User: The target is the DNA mimic protein DMP19 C-terminal domain-containing protein from Methylobacterium.

Target sequence: MPRLIVPFPSDADMADDDSVVENFFDSVHSYLDRHVHDTDRSIAETDCPEIEVCQALFYEAQINNGGHIQFVCNTNDDEETYRAVASGLMRVGARRHLAVLLDFVEWRRGNPALMHGMLRQPDPYQGPHRPFFDRCDDAFFAESEARISRYAADWIRSSVHVAQVPIEEYLDYKAGRRSHTLL

Starting minibinder: MTKEEKLEKLFEEQVELLKKAGITNPEDILEVKGDDGKAKLLLPKRPIEEKYREELKKIWQEVIKLYNS

The predicted pose of the binder on its target:
């Protein structure tokens, strides 16, 4: 991964965790879309901090939308995905979310029949696997847990090249008319 | 003992624990890393006995706590 630019149009957007995370996610995926070959090959063979943090953000989005069942189904129980999410969570300091993911990963390794049954049936939200997945979701949403996106925003502000740009340049980035890469 | 030395010791403890649990082939291990390159979690790709799994989880918690300190 070359060094990426994460653009923002104002100090207010830079202070807003959701804006920072959105712009970062867009920057990484704009690069990957322009280089369409990288997702399947580069992720599997490289430690790319930016991709791993994006995977942690993807994990949060999946849990928020459909829980751990949705996350597993949409990633086809892929172990490299779990590794990348775990590394992303570790990098940003989301310790409690990392613990939840690790408990899930260990449980799934010990329960291959339940995992197989879930992935082969028409409705993965039914079956004997449900009680464990419900507990994972409950642990993820525990009141004392901060959002992964907040941890990620702090990491992005301190670890990624962020640049305040005029609004017209910012819109060029968002429209894909401007490259997110530094030379 | 420095933070880096403690992390390296915890890495070696994970290796020895996995060896006791029957995991010796690097292909059976997933490595999770932090930004410093020293804080590492070793995840077995196949099930291990509960006693080793619980002990491994305790080592993971120590690594995570130390990395974030």
């Amino acid at each position: 991964m070359p060094r990426l630019i994460v653009p923002f149009p104002s100090d207010a957007d830079m202070a807003d965790d959701d804006s920072v995370v959105e712009n970062f996610f867009d920057s990484v995926h704009s690069y990957l879309d322009r280089h369409v070959h990288d997702t399947d090959r580069s992720i599997a063979e490289t430690d790319c901090p930016e991709i791993e943090v994006c995977q942690a953000l993807f994990y949060e989005a999946q849990i928020n939308n459909g829980g751990h069942i949705q996350f597993v189904c949409n990633t086809n129980d892929d172990e490299e995905t779990y590794r990348a999410v775990a590394s992303g969570l570790m990098r940003v300091g989301a310790r409690r979310h990392l613990a939840v993911l690790l408990d899930f990963v260990e449980w799934r390794r010990g329960n291959p029949a339940l995992m197989h049954g879930m992935l082969r049936q028409p409705d993965p939200y039914q079956g004997p696997h449900r009680p464990f997945f419900d507990r994972c979701d409950d642990a993820f949403f525990a009141e004392s847990e901060a959002r992964i996106s907040r941890y990620a925003a702090d990491w992005i502000r301190s670890s990624v090249h962020v640049a305040q740009v005029p609004i017209e340049e910012y819109l060029d980035y968002k429209a894909g008319r401007r490259s997110h890469t530094l030379l | 003992m420095t933070k880096e030395e403690k992390l390296e010791k915890l890495f070696e403890e994970q290796v020895e624990l996995l060896k006791k649990a029957g995991i010796t082939n690097p292909e059976d291990i997933l490595e999770v890393k932090g930004d410093d390159g020293k804080a590492k979690l070793l995840l077995p790709k196949r099930p291990i006995e509960e006693k080793y799994r619980e002990e491994l989880k305790k080592i993971w918690q120590e690594v995570i706590k130390l990395y974030n300190s």

Expert: All structures here, and all gains, losses and ties in binding, are computed rather than measured.

User: How does the first trial, binder Leu41→Ile, affect binding?

Expert: Negatively, the prediction says. Leu41, in the binder's second strand, rests against target Met90, whereas Ile only grazes Met90, Leu98 and Leu102. Its branch near the backbone may fit less snugly here, although binder Asn68 gains contact with target Gly93. The starting design remains the baseline.

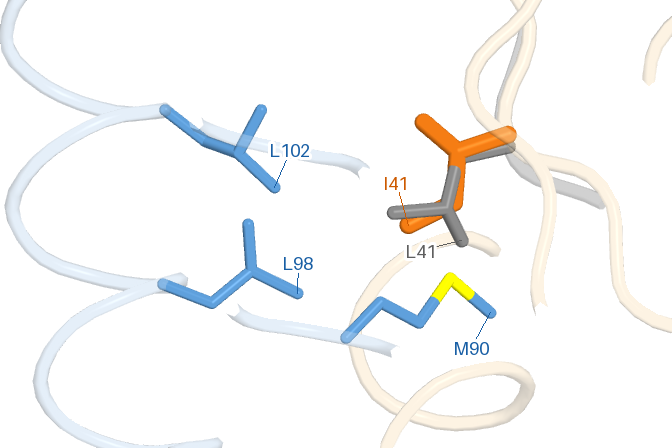
Leu41→Ile near target Met90, Leu98 and Leu102, with the old side chain gray, the new one orange and target residues blue. The close-ups each come from a single predicted structure, whose polar contacts are dashed; only those that persist from model to model count as bonds in the text.

User: Is Glu27→Asp + Lys51→Glu + Glu54→Lys an upgrade or a downgrade?

Expert: A predicted upgrade, and the new baseline. Binder position 27 lies in a loop, and 51 and 54 in the second helix. None holds a steady target contact before or after, so contacts don't explain the gain, and no single edit can take credit.

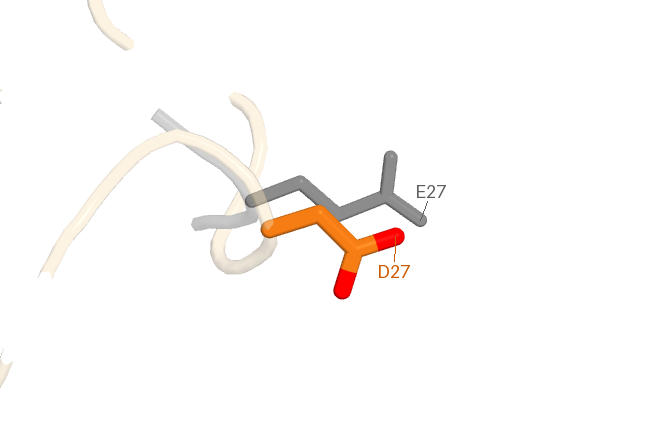
Glu27→Asp, with no target residue close enough to draw.

User: Should Val63→Ile count as a gain in binding?

Expert: No, it is predicted to lose binding, so Val stays. Both side chains only brush target Met90 from the binder's second helix, and the extra carbon adds no contact.

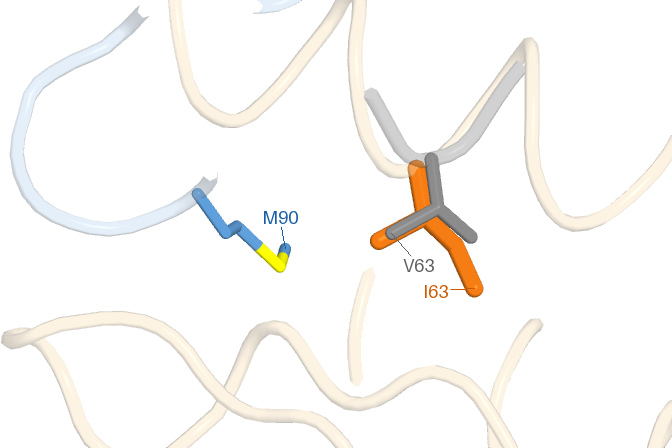
Val63→Ile beside target Met90.

User: Does Glu62→Lys give stronger binding than the baseline?

Expert: No, modelled binding weakens, and Glu stays. Neither residue steadily contacts the target. Reversing the charge might disturb the binder's second helix, but that is conjecture.

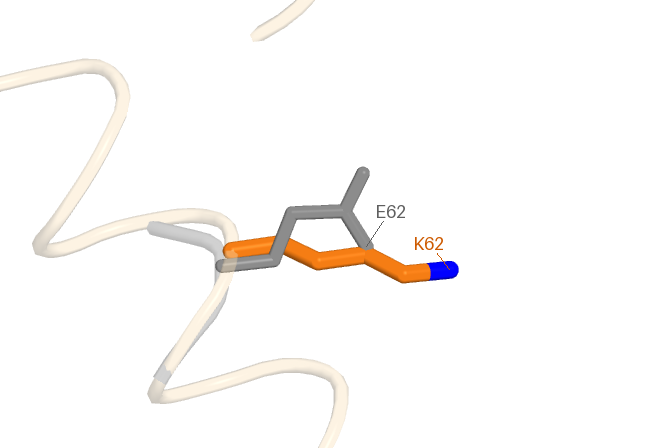
Glu62→Lys, with no target residue in drawing range.

User: Does Val15→Ile lose or gain affinity?

Expert: Neither, as computed, so Val is retained. This is a conservative swap in the binder's first helix, with no lasting target contact either way.

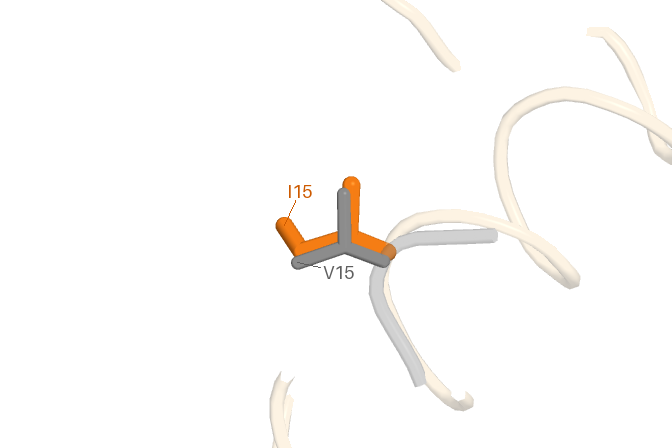
Val15→Ile, with no target residue near enough to show.

User: Will Ile23→Val let the binder engage the target more strongly?

Expert: No, about as strongly in the model. Trimming a carbon from this binder loop residue neither makes nor breaks a steady target contact. The baseline stands.

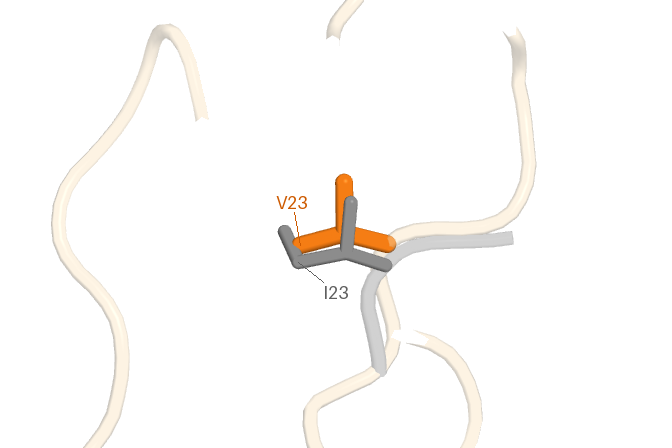
Ile23→Val, with no target residue close enough to appear.

User: How would you describe the impact of Glu50→Pro?

Expert: Strongly negative, by prediction, and it is dropped. Neither residue has a stable target contact. Proline restricts the backbone and lacks an amide hydrogen, so it may distort the binder's second helix.

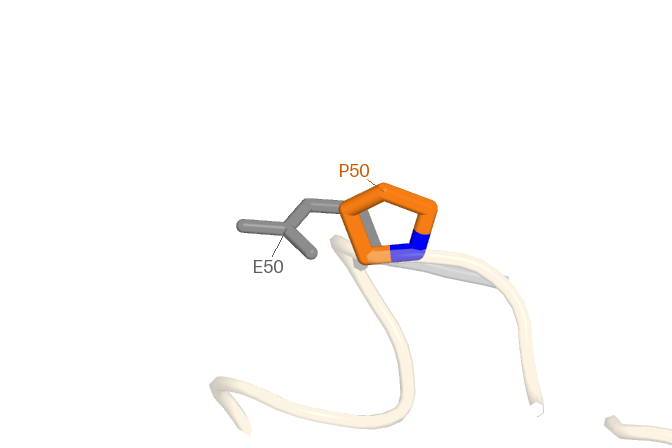
Glu50→Pro, with no target residue within drawing distance.

User: On the current baseline, is Leu41→Ile an upgrade or a downgrade?

Expert: A computed upgrade, and it is carried forward. Ile41 now lies against both Met90 and Leu102 of the target, where Leu engaged just Met90. Binder Leu43 shifts from target Leu102 to Arg83. Binder Lys45 replaces Pro44 in a backbone hydrogen bond to target Arg109, which binder Arg53 now also touches.

The same edit lost ground before the changes at 27, 51 and 54, so its value seems to depend on how the rest of the binder sits.

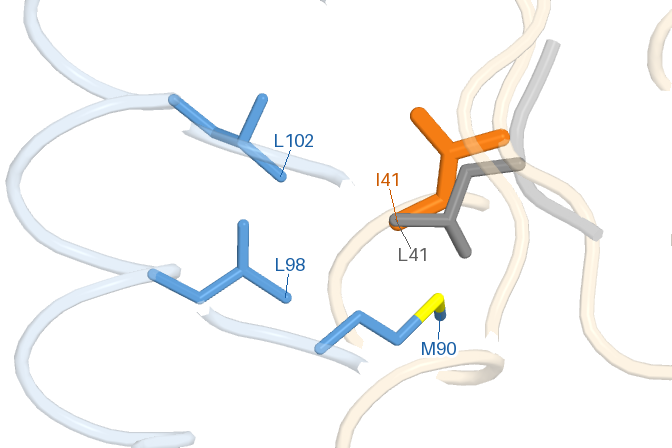
Leu41→Ile with target Met90, Leu98 and Leu102.

User: Is Lys57→Arg a gain-of-binding variant?

Expert: No, it loses predicted binding, so Lys remains. From the binder's second helix, Lys57 forms salt bridges with target Asp103 and Glu106. Arg still touches Glu106 but bridges only to Asp103, suggesting that lysine's compact tip sits better between the two acids.

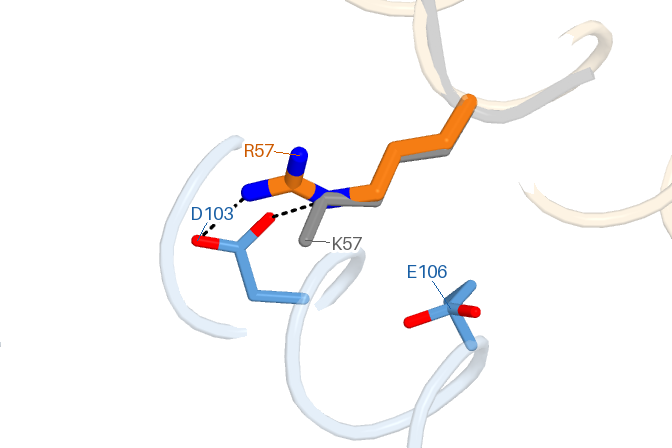
Lys57→Arg beside target Asp103 and Glu106.

User: With Ile41 in place, does Glu50→Pro strengthen binding?

Expert: No, modelled binding again falls sharply, and Glu stays. Position 50 still has no steady target contact, but binder Ile41 loses target Met90 and Leu102. Binder Arg53 loses target Arg109, while Pro44 regains its backbone bond there. This fits a backbone distortion spreading to the interface.

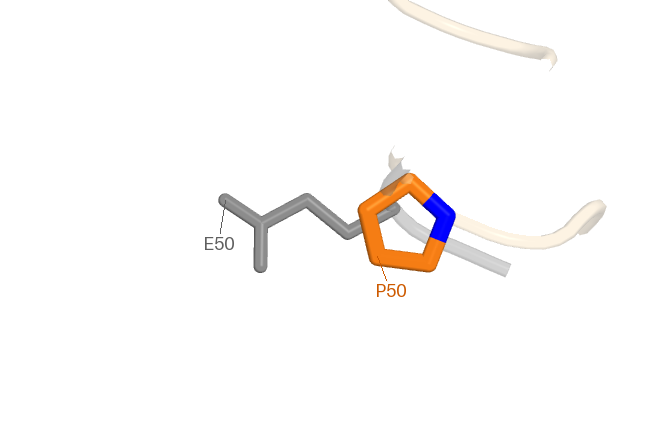
Glu50→Pro, with no target residue near enough to draw.

User: Does Leu30→Phe + Ala39→Gln + Asn68→Asp lose or gain affinity?

Expert: It loses predicted affinity and is set aside. In the binder's first strand, Phe30 adds target Glu80 to Leu's contacts with Glu79 and Arg83. Loop residue Gln39 touches target Met90, as Ala did. Near the binder's end, Asp68 only skims target Arg95 and Arg96, whereas Asn leaned on Arg95.

Elsewhere, binder Tyr67 picks up target Arg95, binder Pro44 bonds to target Arg109, and binder Arg53 loses target Gly110. The loss can't be pinned on one edit.

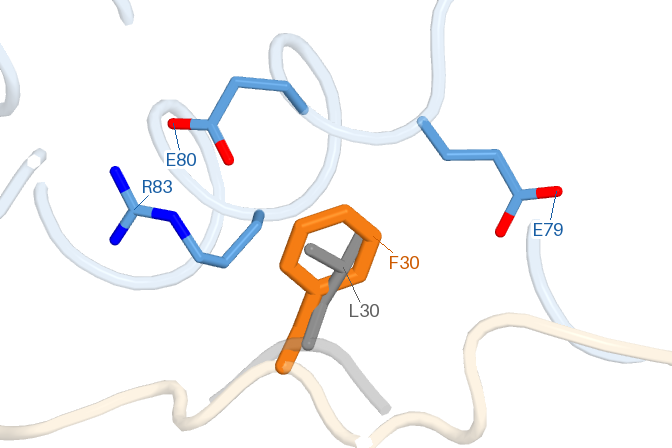
Leu30→Phe near target Glu79, Glu80 and Arg83.

User: Will Arg53→His make the binder hold on more strongly?

Expert: No, far less strongly in the prediction, so Arg stays. From the second helix, binder Arg53 lies along target Glu106, Arg109 and Gly110, with a salt bridge to Glu106. The variant cannot be placed reliably on the target. Histidine, shorter and mostly uncharged, probably cannot replace that reach and charge.

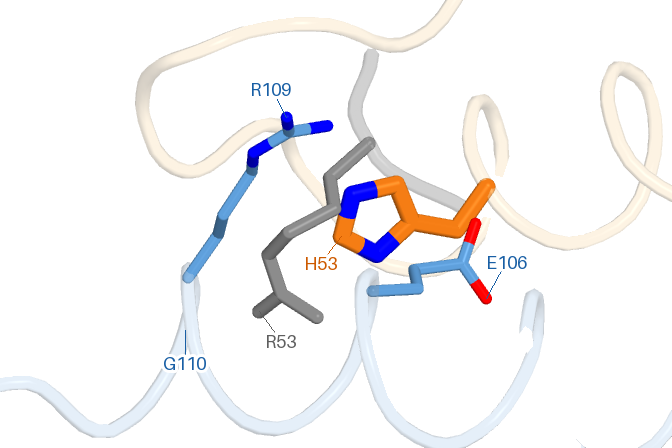
Arg53→His with target Glu106, Arg109 and Gly110.

User: What is the impact of Asp35→Glu?

Expert: Negligible, the model suggests, and Asp is kept. In a binder loop, Asp35 nestles against target Arg91, forms a salt bridge with it and hydrogen bonds to Trp155. The longer Glu retains only the salt bridge, while binder Arg53 gains a hydrogen bond to target Glu106's backbone. Preserving the charge may be enough.

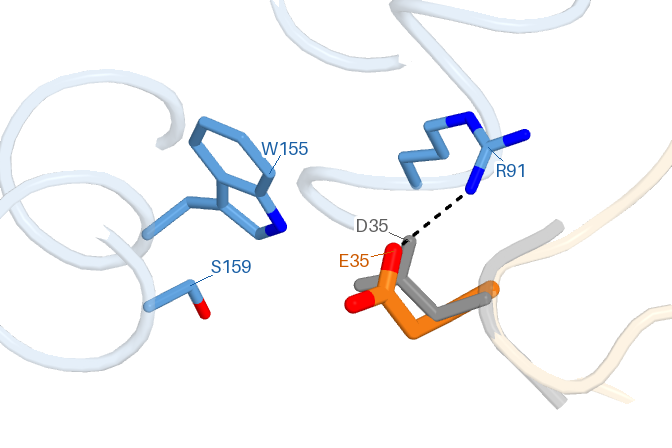
Asp35→Glu near target Arg91, Trp155 and Ser159.

User: Is Tyr52→Glu a step up or down?

Expert: A predicted step up, making it the baseline. Neither side chain steadily contacts the target from the binder's second helix. Further along, binder Ile64 and Tyr67 gain backbone hydrogen bonds to target Arg95, and Tyr67 settles against that residue as Asn68 lets go. The benefit seems indirect, perhaps from reseating the helix.

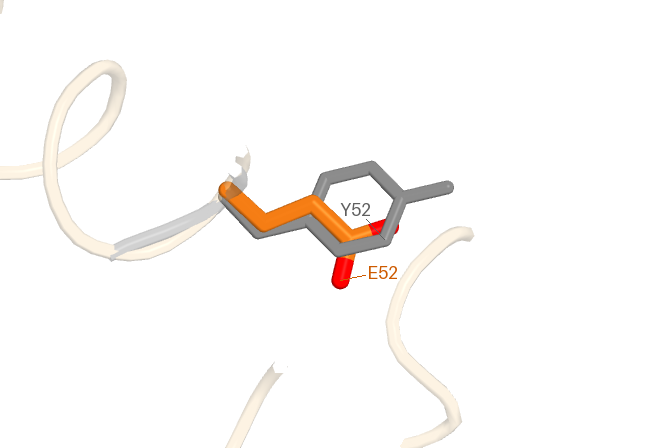
Tyr52→Glu, with no target residue in drawing range.

User: Should Leu30→Arg + Val32→Leu + Lys33→Tyr be considered a gain?

Expert: No, it is a large predicted loss, with no trustworthy placement, so the baseline holds. In the binder's first strand, Leu30 meets target Glu79 and Arg83, and Val32 covers Arg83, Ala86, Ser87 and Met90. Binder Lys33 makes a salt bridge to target Asp47 and a backbone hydrogen bond to Ser87. Charge repulsion near Arg83, crowding at 32 or the missing salt bridge could each contribute.

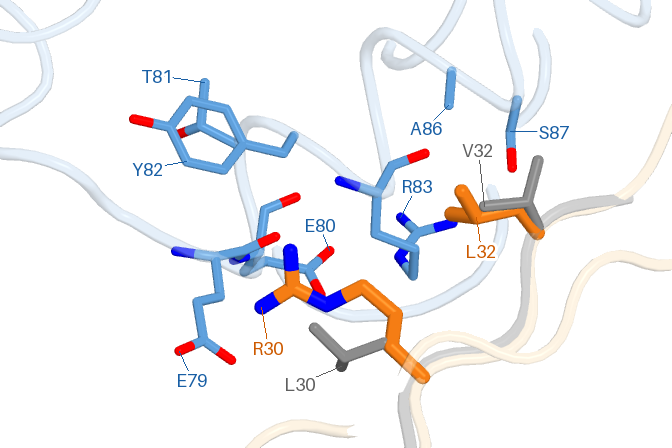
Val32→Leu and Leu30→Arg laid onto the earlier design's pose, near target residues including Glu79, Arg83, Ala86 and Ser87.

User: Does Lys45→Met bring about stronger binding?

Expert: No, computed binding is much weaker, leaving the pose uncertain, and Lys stays. This binder loop residue makes a backbone hydrogen bond to target Arg109. Met could in principle do likewise, so that contact doesn't explain the drop; the lost charge may matter.

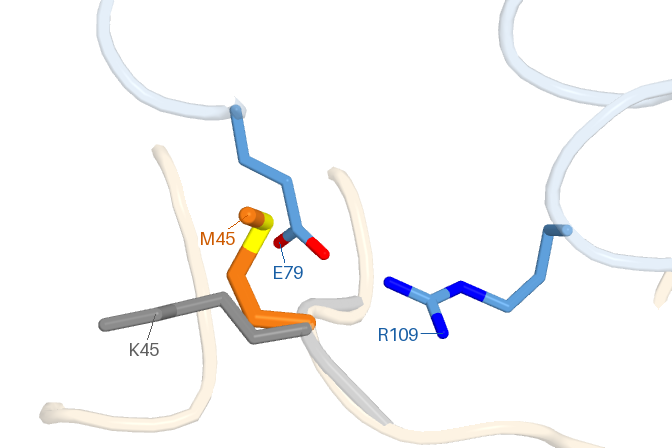
Lys45→Met laid onto the earlier design's pose, near target Glu79 and Arg109.

User: Which design is best overall, and what does this target want?

Expert: The best carries Glu27→Asp + Leu41→Ile + Lys51→Glu + Tyr52→Glu + Glu54→Lys. It is predicted to bind far better than the start, with a confidently modelled interface.

Final sequence: MTKEEKLEKLFEEQVELLKKAGITNPDDILEVKGDDGKAKILLPKRPIEEEERKELKKIWQEVIKLYNS

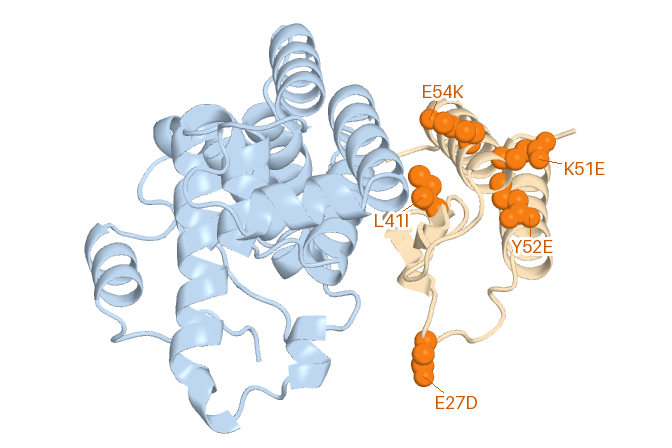
The final complex, target pale blue and binder pale orange, with side chains that differ from the start as orange spheres.

The predictions favor positive residues facing the target's acids: binder Arg53 and Lys57 at Glu106, Lys57 also at Asp103, and Lys33 at Asp47. In the final model, binder Lys54 bridges to Glu106 too. Target Arg91 suits an acid at binder position 35, either Asp or Glu.

They also favor nonpolar cover on the target's helices: binder Leu30, Val32 and Leu43 around Arg83, Ile41 on Met90 and Leu102, Trp60 on Leu102, and Ile64 and Tyr67 around Arg95 and Leu98. Backbone hydrogen bonds to target Ser87, Arg95 and Arg109 complete the interface.

The predictions argue against Pro50, His53, Met45 and the combined Arg30, Leu32 and Tyr33, and less strongly against Arg57, Lys62, Ile63 and the combined Phe30, Gln39 and Asp68. They favor Glu over Tyr at 52 despite no steady target contact, and Ile41 only once Asp27, Glu51 and Lys54 are present, so each edit needs judging within the whole binder.